The binder covers a patch of strands and adjoining loops on a CHRD domain protein from Variovorax, where hydrophobic side chains lie beside exposed backbone groups. The binder is a helical miniprotein of 84 residues. All structures and outcomes here come from a prediction model, and real binding may differ.

Target sequence: MMKILPLVVALALAACAQTDTSTSSMDTADVPAILTGAMEVPPVQTTSTGRALILVADDGTVSGIVEAPGMDGATALIEDDADAAVPVVVMLMPVADGRWEVPANTRLTPAQMSHHKAGKLHANVRSKAHPKGEVRAQLKSKPAAGATSAATK

Starting binder: QDLIELLKDPKNKQLLYQVANEYIQYKQERGGERKKRLIKFIKKVYKKYLGKDISDEEALKTAKELLKFFKENGLEEIKEIFDN

Folding the sequences together gives this model.
Amino acid sequence: MMKILPLVVALALAACAQTDTSTSSMDTADVPAILTGAMEVPPVQTTSTGRALILVADDGTVSGIVEAPGMDGATALIEDDADAAVPVVVMLMPVADGRWEVPANTRLTPAQMSHHKAGKLHANVRSKAHPKGEVRAQLKSKPAAGATSAATK
Amino acid sequence: QDLIELLKDPKNKQLLYQVANEYIQYKQERGGERKKRLIKFIKKVYKKYLGKDISDEEALKTAKELLKFFKENGLEEIKEIFDN
């Protein structure tokens, strides 16, 4: 009979081991970020939700989708937390009601890539009712390369 | 404009958003260099998708008309970049 208890303890330790969660997890690109109004700044009261599956490759190439149904006049964007004056980084292409895709040949600038690595980019769905954003999620990124690359080279 | 007529066709939505995102990519550039890069980009699009060579003046005029077109098609977030 398998010894199930050691695996449960190891899983609990993995939850406490934040140093390797983004590298040992089930590939961060395949886990959707959940867009909510509570994540807006300032928070937005809405029953709308969404999900984002956004991949940023090492060369800065961006791909993926956003789904967030039920909002009137909605647009989906990738925005930069660090640029309040001009936050827009990528405008996503609507492909169906409440579904957007990153267009082909979309690439971040080096500065935007640096902000992404620092966890400073977010997906935002703006709507007619909330022109600055109704639902938001931070984009998932790999661990900061500076912290790990300095150790490994 | 024949580029704008091309971009109005729903079959060319991918190209429309690629063009819009090229405008977004220039947000960190100074005005004169932004203008030069937009001219070059518009000329490339004309050659690739319309098979035409156009002048710098025609490309600049088209770039300005594209900004108006983006606003009319719900791509107003582009305006934030150029009105900043």

At the outset, the binder's second helix runs along target residues V88 to P94 and touches the loop around A104, while its fifth helix reaches target T75, L77 and R126. Mutations always refer to the binder. Each variant is built on and compared with the reference, the best design so far.

The first variant is Q14E+R37W+E77P+I81V. Q14 lies against target M93, P103 and A104, R37 has no steady contact, and I81 touches target V86. E77 hydrogen-bonds to target T75 and packs against L77, V88, M91 and R126. Predicted binding is stronger, and this variant becomes the reference. E14 keeps glutamine's hydrogen bond to the target's A104 backbone, V81 still touches V86, and W37 makes no steady contact. P77 rests on target L77 and M91, and binder Q28 gains a bond to target Q112. Proline may suit that hydrophobic spot better than a charge, but no mutation can be credited alone.

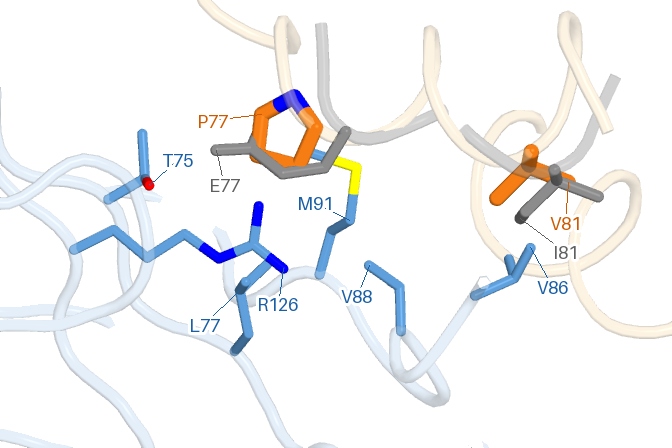
E77P and I81V are shown near target T75, L77, V86, V88, M91 and R126, with old side chains gray, new ones orange and target residues blue. In every panel, a dashed line is a polar contact in that particular model; the text goes by what most predictions agree on, which may be fewer bonds.

Next comes K13I+E14I+Q28N+E29R. K13 and E14 both lie on target M93 and bond to the backbone at P94 and A104, respectively. Q28 bonds to target Q112, and E29 grazes T109. Predicted affinity falls sharply. The binder shifts, I13 loses steady contact, and I14 sits on target M93 and P94. N28 only brushes the surface, although R29 bonds to the target backbone at R107 and L108. Isoleucine side chains cannot hydrogen-bond, so this end of the helix has probably lost its anchors.

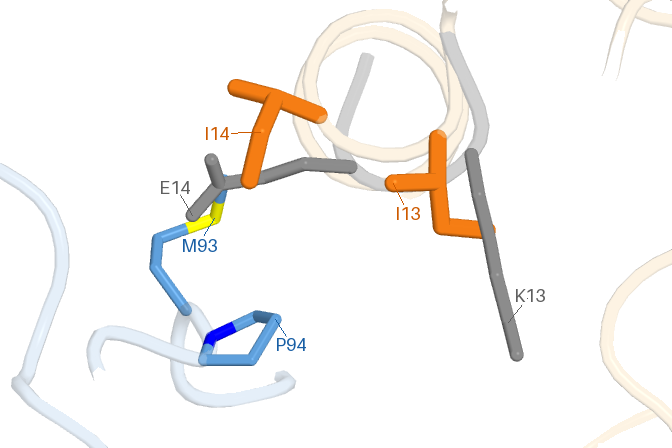
E14I and K13I appear beside target M93 and P94, with the old binder laid onto the new pose.

Y17F+N21E+L75F+E80S alters the middle and one flank of the interface. Y17 spreads over target M91 to P94 and P103, and N21 touches V90 and bonds to the M91 backbone. L75 packs on target M91, and E80 forms a salt bridge with R126. Predicted binding is much weaker, and the model cannot place the binder reliably. Losing the salt bridge or asparagine's hydrogen-bond donor could be responsible, though the mutations cannot be separated.

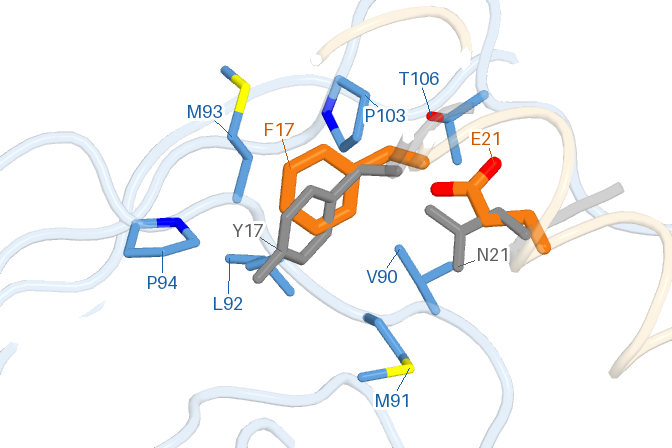
Y17F and N21E are overlaid on the earlier pose, near target V90 to P94, P103 and T106.

L75R puts a charge in place of the leucine that touches target M91. Predicted affinity is about unchanged, and the reference stays. R75 has no steady contact, but binder I78 and V81 now pack on M91. They may compensate, even as the binder loses contacts with target V86 and P103.

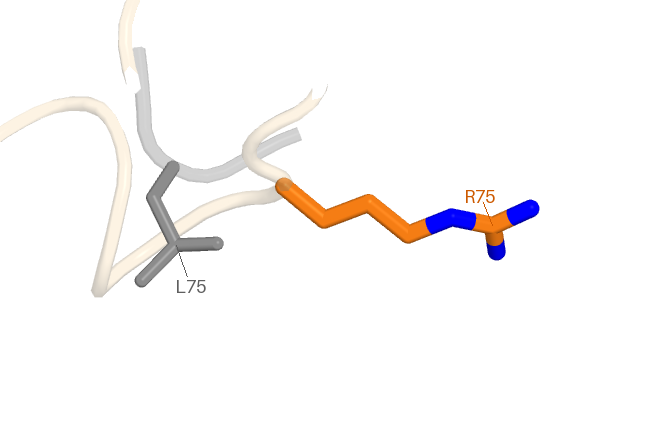
L75R is shown with the old binder laid onto the new pose and no target residue close enough to draw.

E14R reverses the charge of a residue that packs on target M93 and P103 and bonds to the A104 backbone. The result is weaker predicted binding. R14 keeps only the M93 contact. Glutamate and the original glutamine can both accept a hydrogen bond from a backbone NH, whereas arginine's side chain cannot, which may explain the loss.

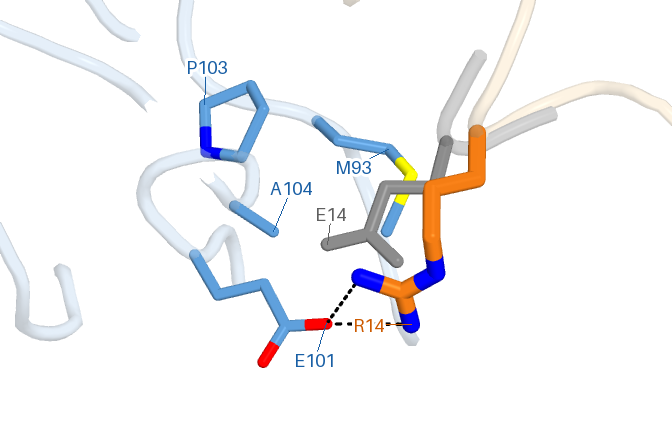
E14R is shown with target M93, E101, P103 and A104.

E14K+Q28A+K61E+L75P changes the same glutamate, along with Q28, which bonds to target Q112, and L75, which touches M91. K61 has no steady contact. Predicted affinity falls. Like arginine, K14 holds only target M93, while A28 and P75 hardly reach the target. Binder Q18 also loses its bond to the A104 backbone. This fits a need to hold that loop, although the other mutations may contribute.

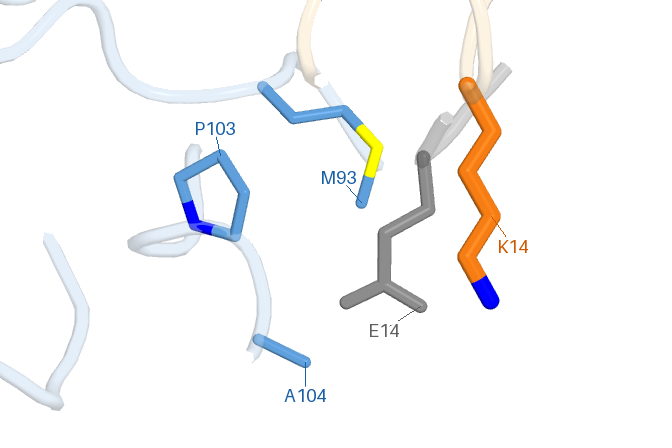
E14K is shown with target M93, P103 and A104.

In N21V+P77L, the asparagine bonded to the target's M91 backbone and the proline resting on target L77 and M91 are both replaced. Predicted binding is far weaker, with no dependable pose. Valine cannot make asparagine's bond and leucine is bulkier than proline, so either could be the cause.

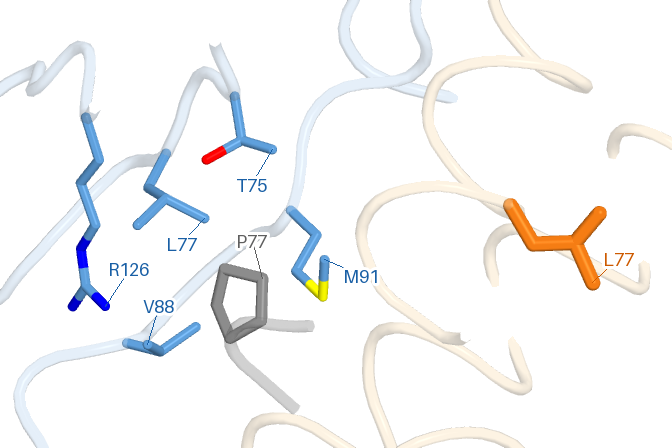
P77L is overlaid on the earlier pose, near target T75, L77, V88, M91 and R126.

Q18S+Q25S shortens two glutamines that bond to the target backbone, Q18 at A104 and Q25 at R107. Predicted affinity drops. Both serines merely graze the target. They remain polar but are probably too short to bridge the gap.

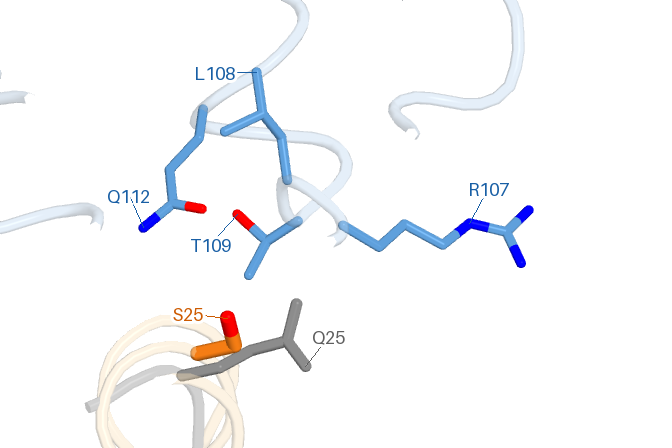
Q25S is shown with target R107, L108, T109 and Q112.

N21H changes only the asparagine that touches target V90 and bonds to the M91 backbone. Binding is predicted to be weaker. H21 bonds instead to the target backbone at V89 and R107 and packs on T106, while binder E14 loses P103 and I24 loses M91. The larger ring seems to find new partners at the expense of its neighbors' fit.

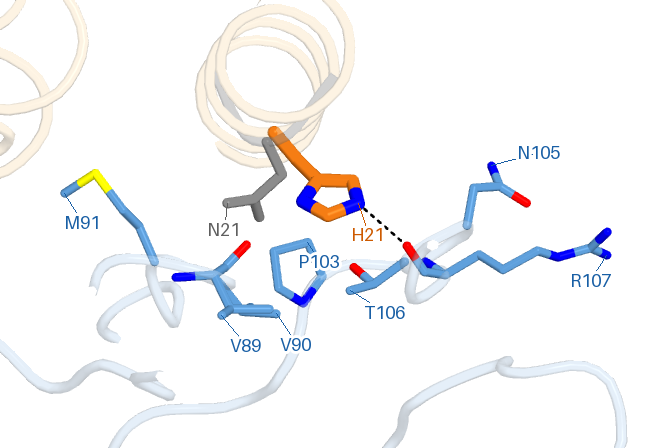
N21H is shown among target V89 to M91, P103 and N105 to R107.

E29D+L66A trims E29, which grazes target T109, and L66, which has no steady contact. Predicted affinity rises, making this the new reference. D29 packs on T109, and A66 stays clear of the target. Binder Q25 and Q28 trade their previous bonds for the target backbone at V89 and V86, and W37 settles on R107, though E14 loosens from P103. A small reseating may explain the gain, and either mutation could drive it.

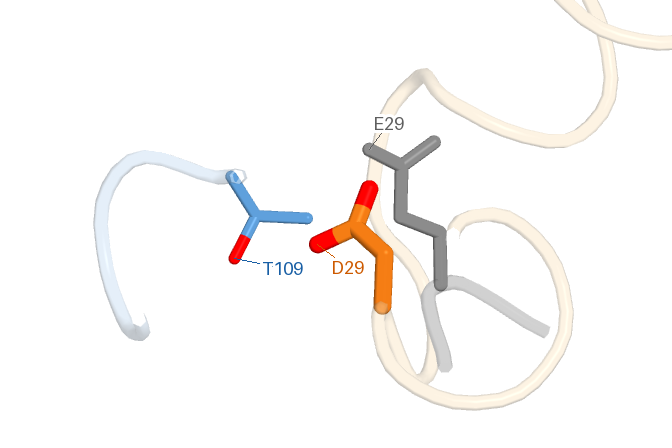
E29D is shown beside target T109.

F82L changes a fifth-helix residue with no steady target contact. Predicted binding is stronger, so the mutation is carried forward. L82 makes no steady contact either, and binder P77 loses a touch on target T75. The contacts do not explain this result, which might reflect packing within the binder.

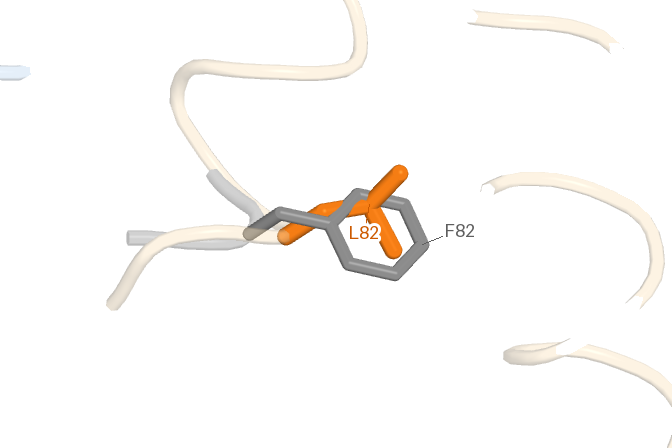
F82L is shown with no target residue close enough to draw.

L75H again replaces the leucine on target M91. This time predicted affinity falls. H75 has no steady contact, and binder P77 also leaves M91, although N21 gains packing there. With arginine, I78 and V81 moved onto M91, so the outcome may depend on how well this flank keeps the methionine covered.

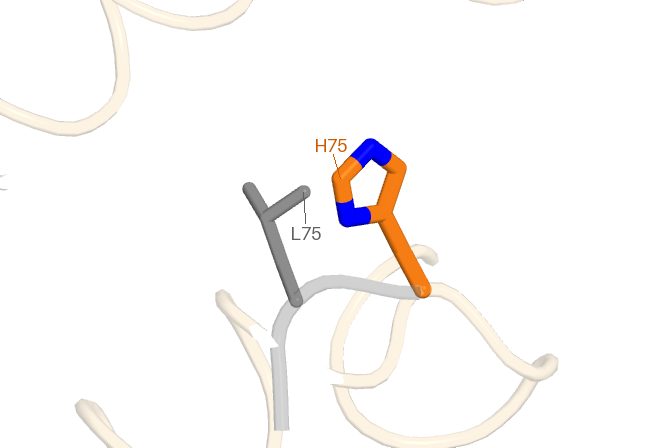
L75H is shown with the old binder laid onto the new pose and no target residue close enough to draw.

E14Q+I24L+R34G+P77E touches several parts of the site. E14 holds target M93, P103 and A104, and I24 packs on V88, V89 and M91. R34 now bonds to the target backbone at R107 and L108 and lies on T109, while P77 rests on target L77 and M91. Predicted affinity falls steeply, and no reliable pose emerges. Q14 and E77 were compatible with a pose in the starting design, so suspicion leans toward the reshaped side chain at 24 or the loss of arginine at 34.

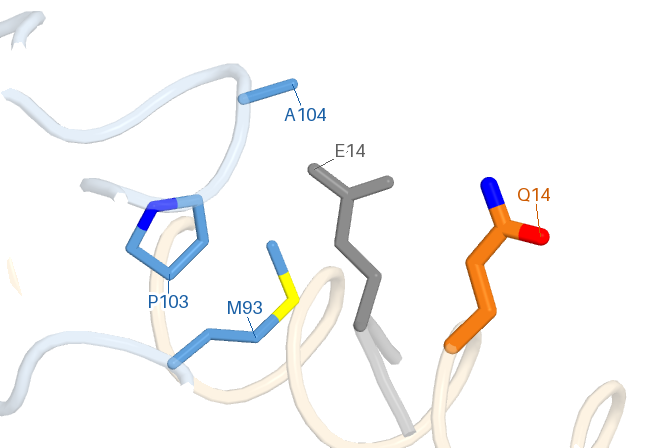
E14Q is overlaid on the earlier pose, near target M93, P103 and A104.

E22K+P77L replaces a glutamate that brushes target N105 and the proline on target L77 and M91. Predicted binding is much weaker. K22 bonds to the target's N105 backbone, and the new leucine reaches target T75, L77, M91 and R126. However, binder I24, Q25 and Q28 lose contacts with target V89 or V86, while Q25 returns to R107. Leucine may lever the binder off that stretch. Both variants containing P77L fare poorly, but neither tests it alone.

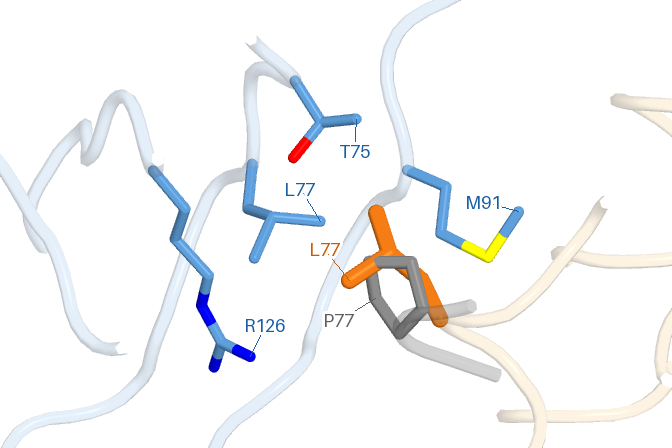
P77L is shown with target T75, L77, M91 and R126.

L16I alters a second-helix residue with no steady target contact. Weaker binding is predicted. I16 has none either, and binder N21 even gains packing on target M91, so the contacts offer no explanation. Isoleucine's branching near the backbone may suit the helix less well.

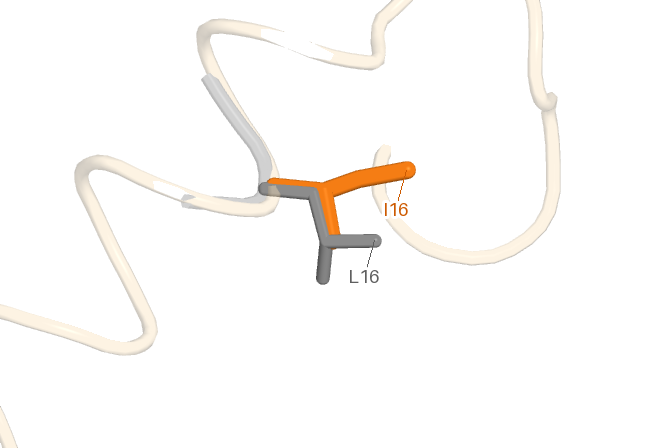
L16I is shown with no target residue close enough to draw.

K44E+N73E adds negative charge at two positions without steady target contacts. Predicted affinity holds about level, and the reference is kept. Neither glutamate engages the target, which probably explains the tolerance, and binder P77 regains a touch on target T75.

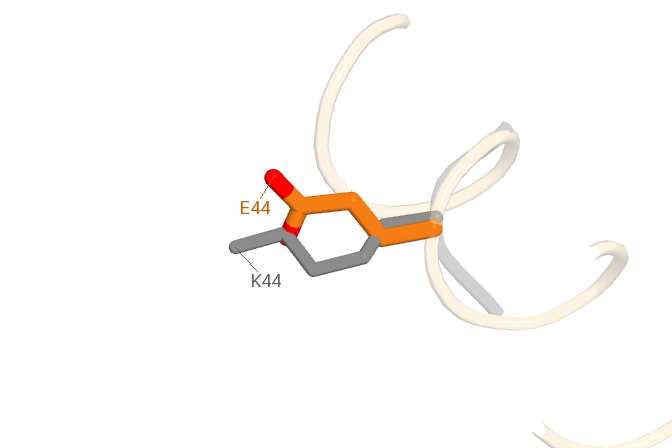
K44E is shown with no target residue close enough to draw.

The best design overall carries Q14E+E29D+R37W+L66A+E77P+I81V+F82L. Its predicted binding is much stronger than that of the starting binder, and its interface is modelled with confidence.

Final binder: QDLIELLKDPKNKELLYQVANEYIQYKQDRGGERKKWLIKFIKKVYKKYLGKDISDEEALKTAKEALKFFKENGLEPIKEVLDN

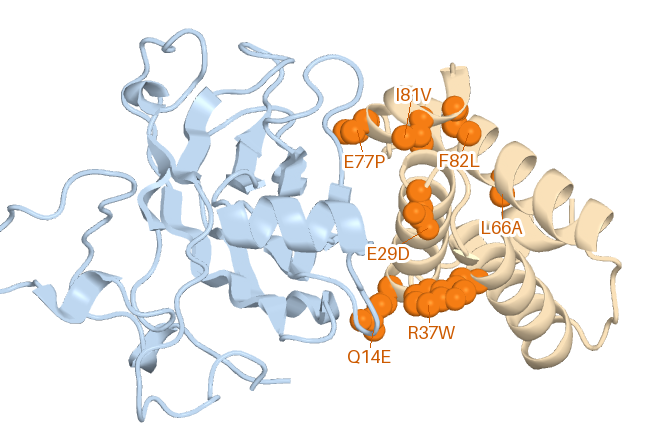
The final complex shows the target in pale blue and the binder in pale orange, with side chains that differ from the start as orange spheres.

On this target, the predictions favor a helix that combines hydrophobic packing with side-chain hydrogen bonds to exposed backbone. Binder Y17 and I24 cover the target's V88 to P94 stretch, with L75, P77 and I78 closing around M91. Binder K13, Q18, Q25, Q28 and R34 supply polar groups long enough to reach the target backbone, and E80 pairs with target R126. At the edge, D29 and W37 lie on target T109 and R107. Many of these positions are changed only in combination, so their individual weight is uncertain.

The clearest single-position evidence favors an acceptor such as glutamate at binder position 14, a compact asparagine at 21, and leucine at 16 and 82, away from the interface. The predictions argue against a positive charge at 14, histidine at 21 or 75, shortening both Q18 and Q25, and, more tentatively, leucine at 77. New contacts do not guarantee stronger predicted binding when they disturb the ones already in place.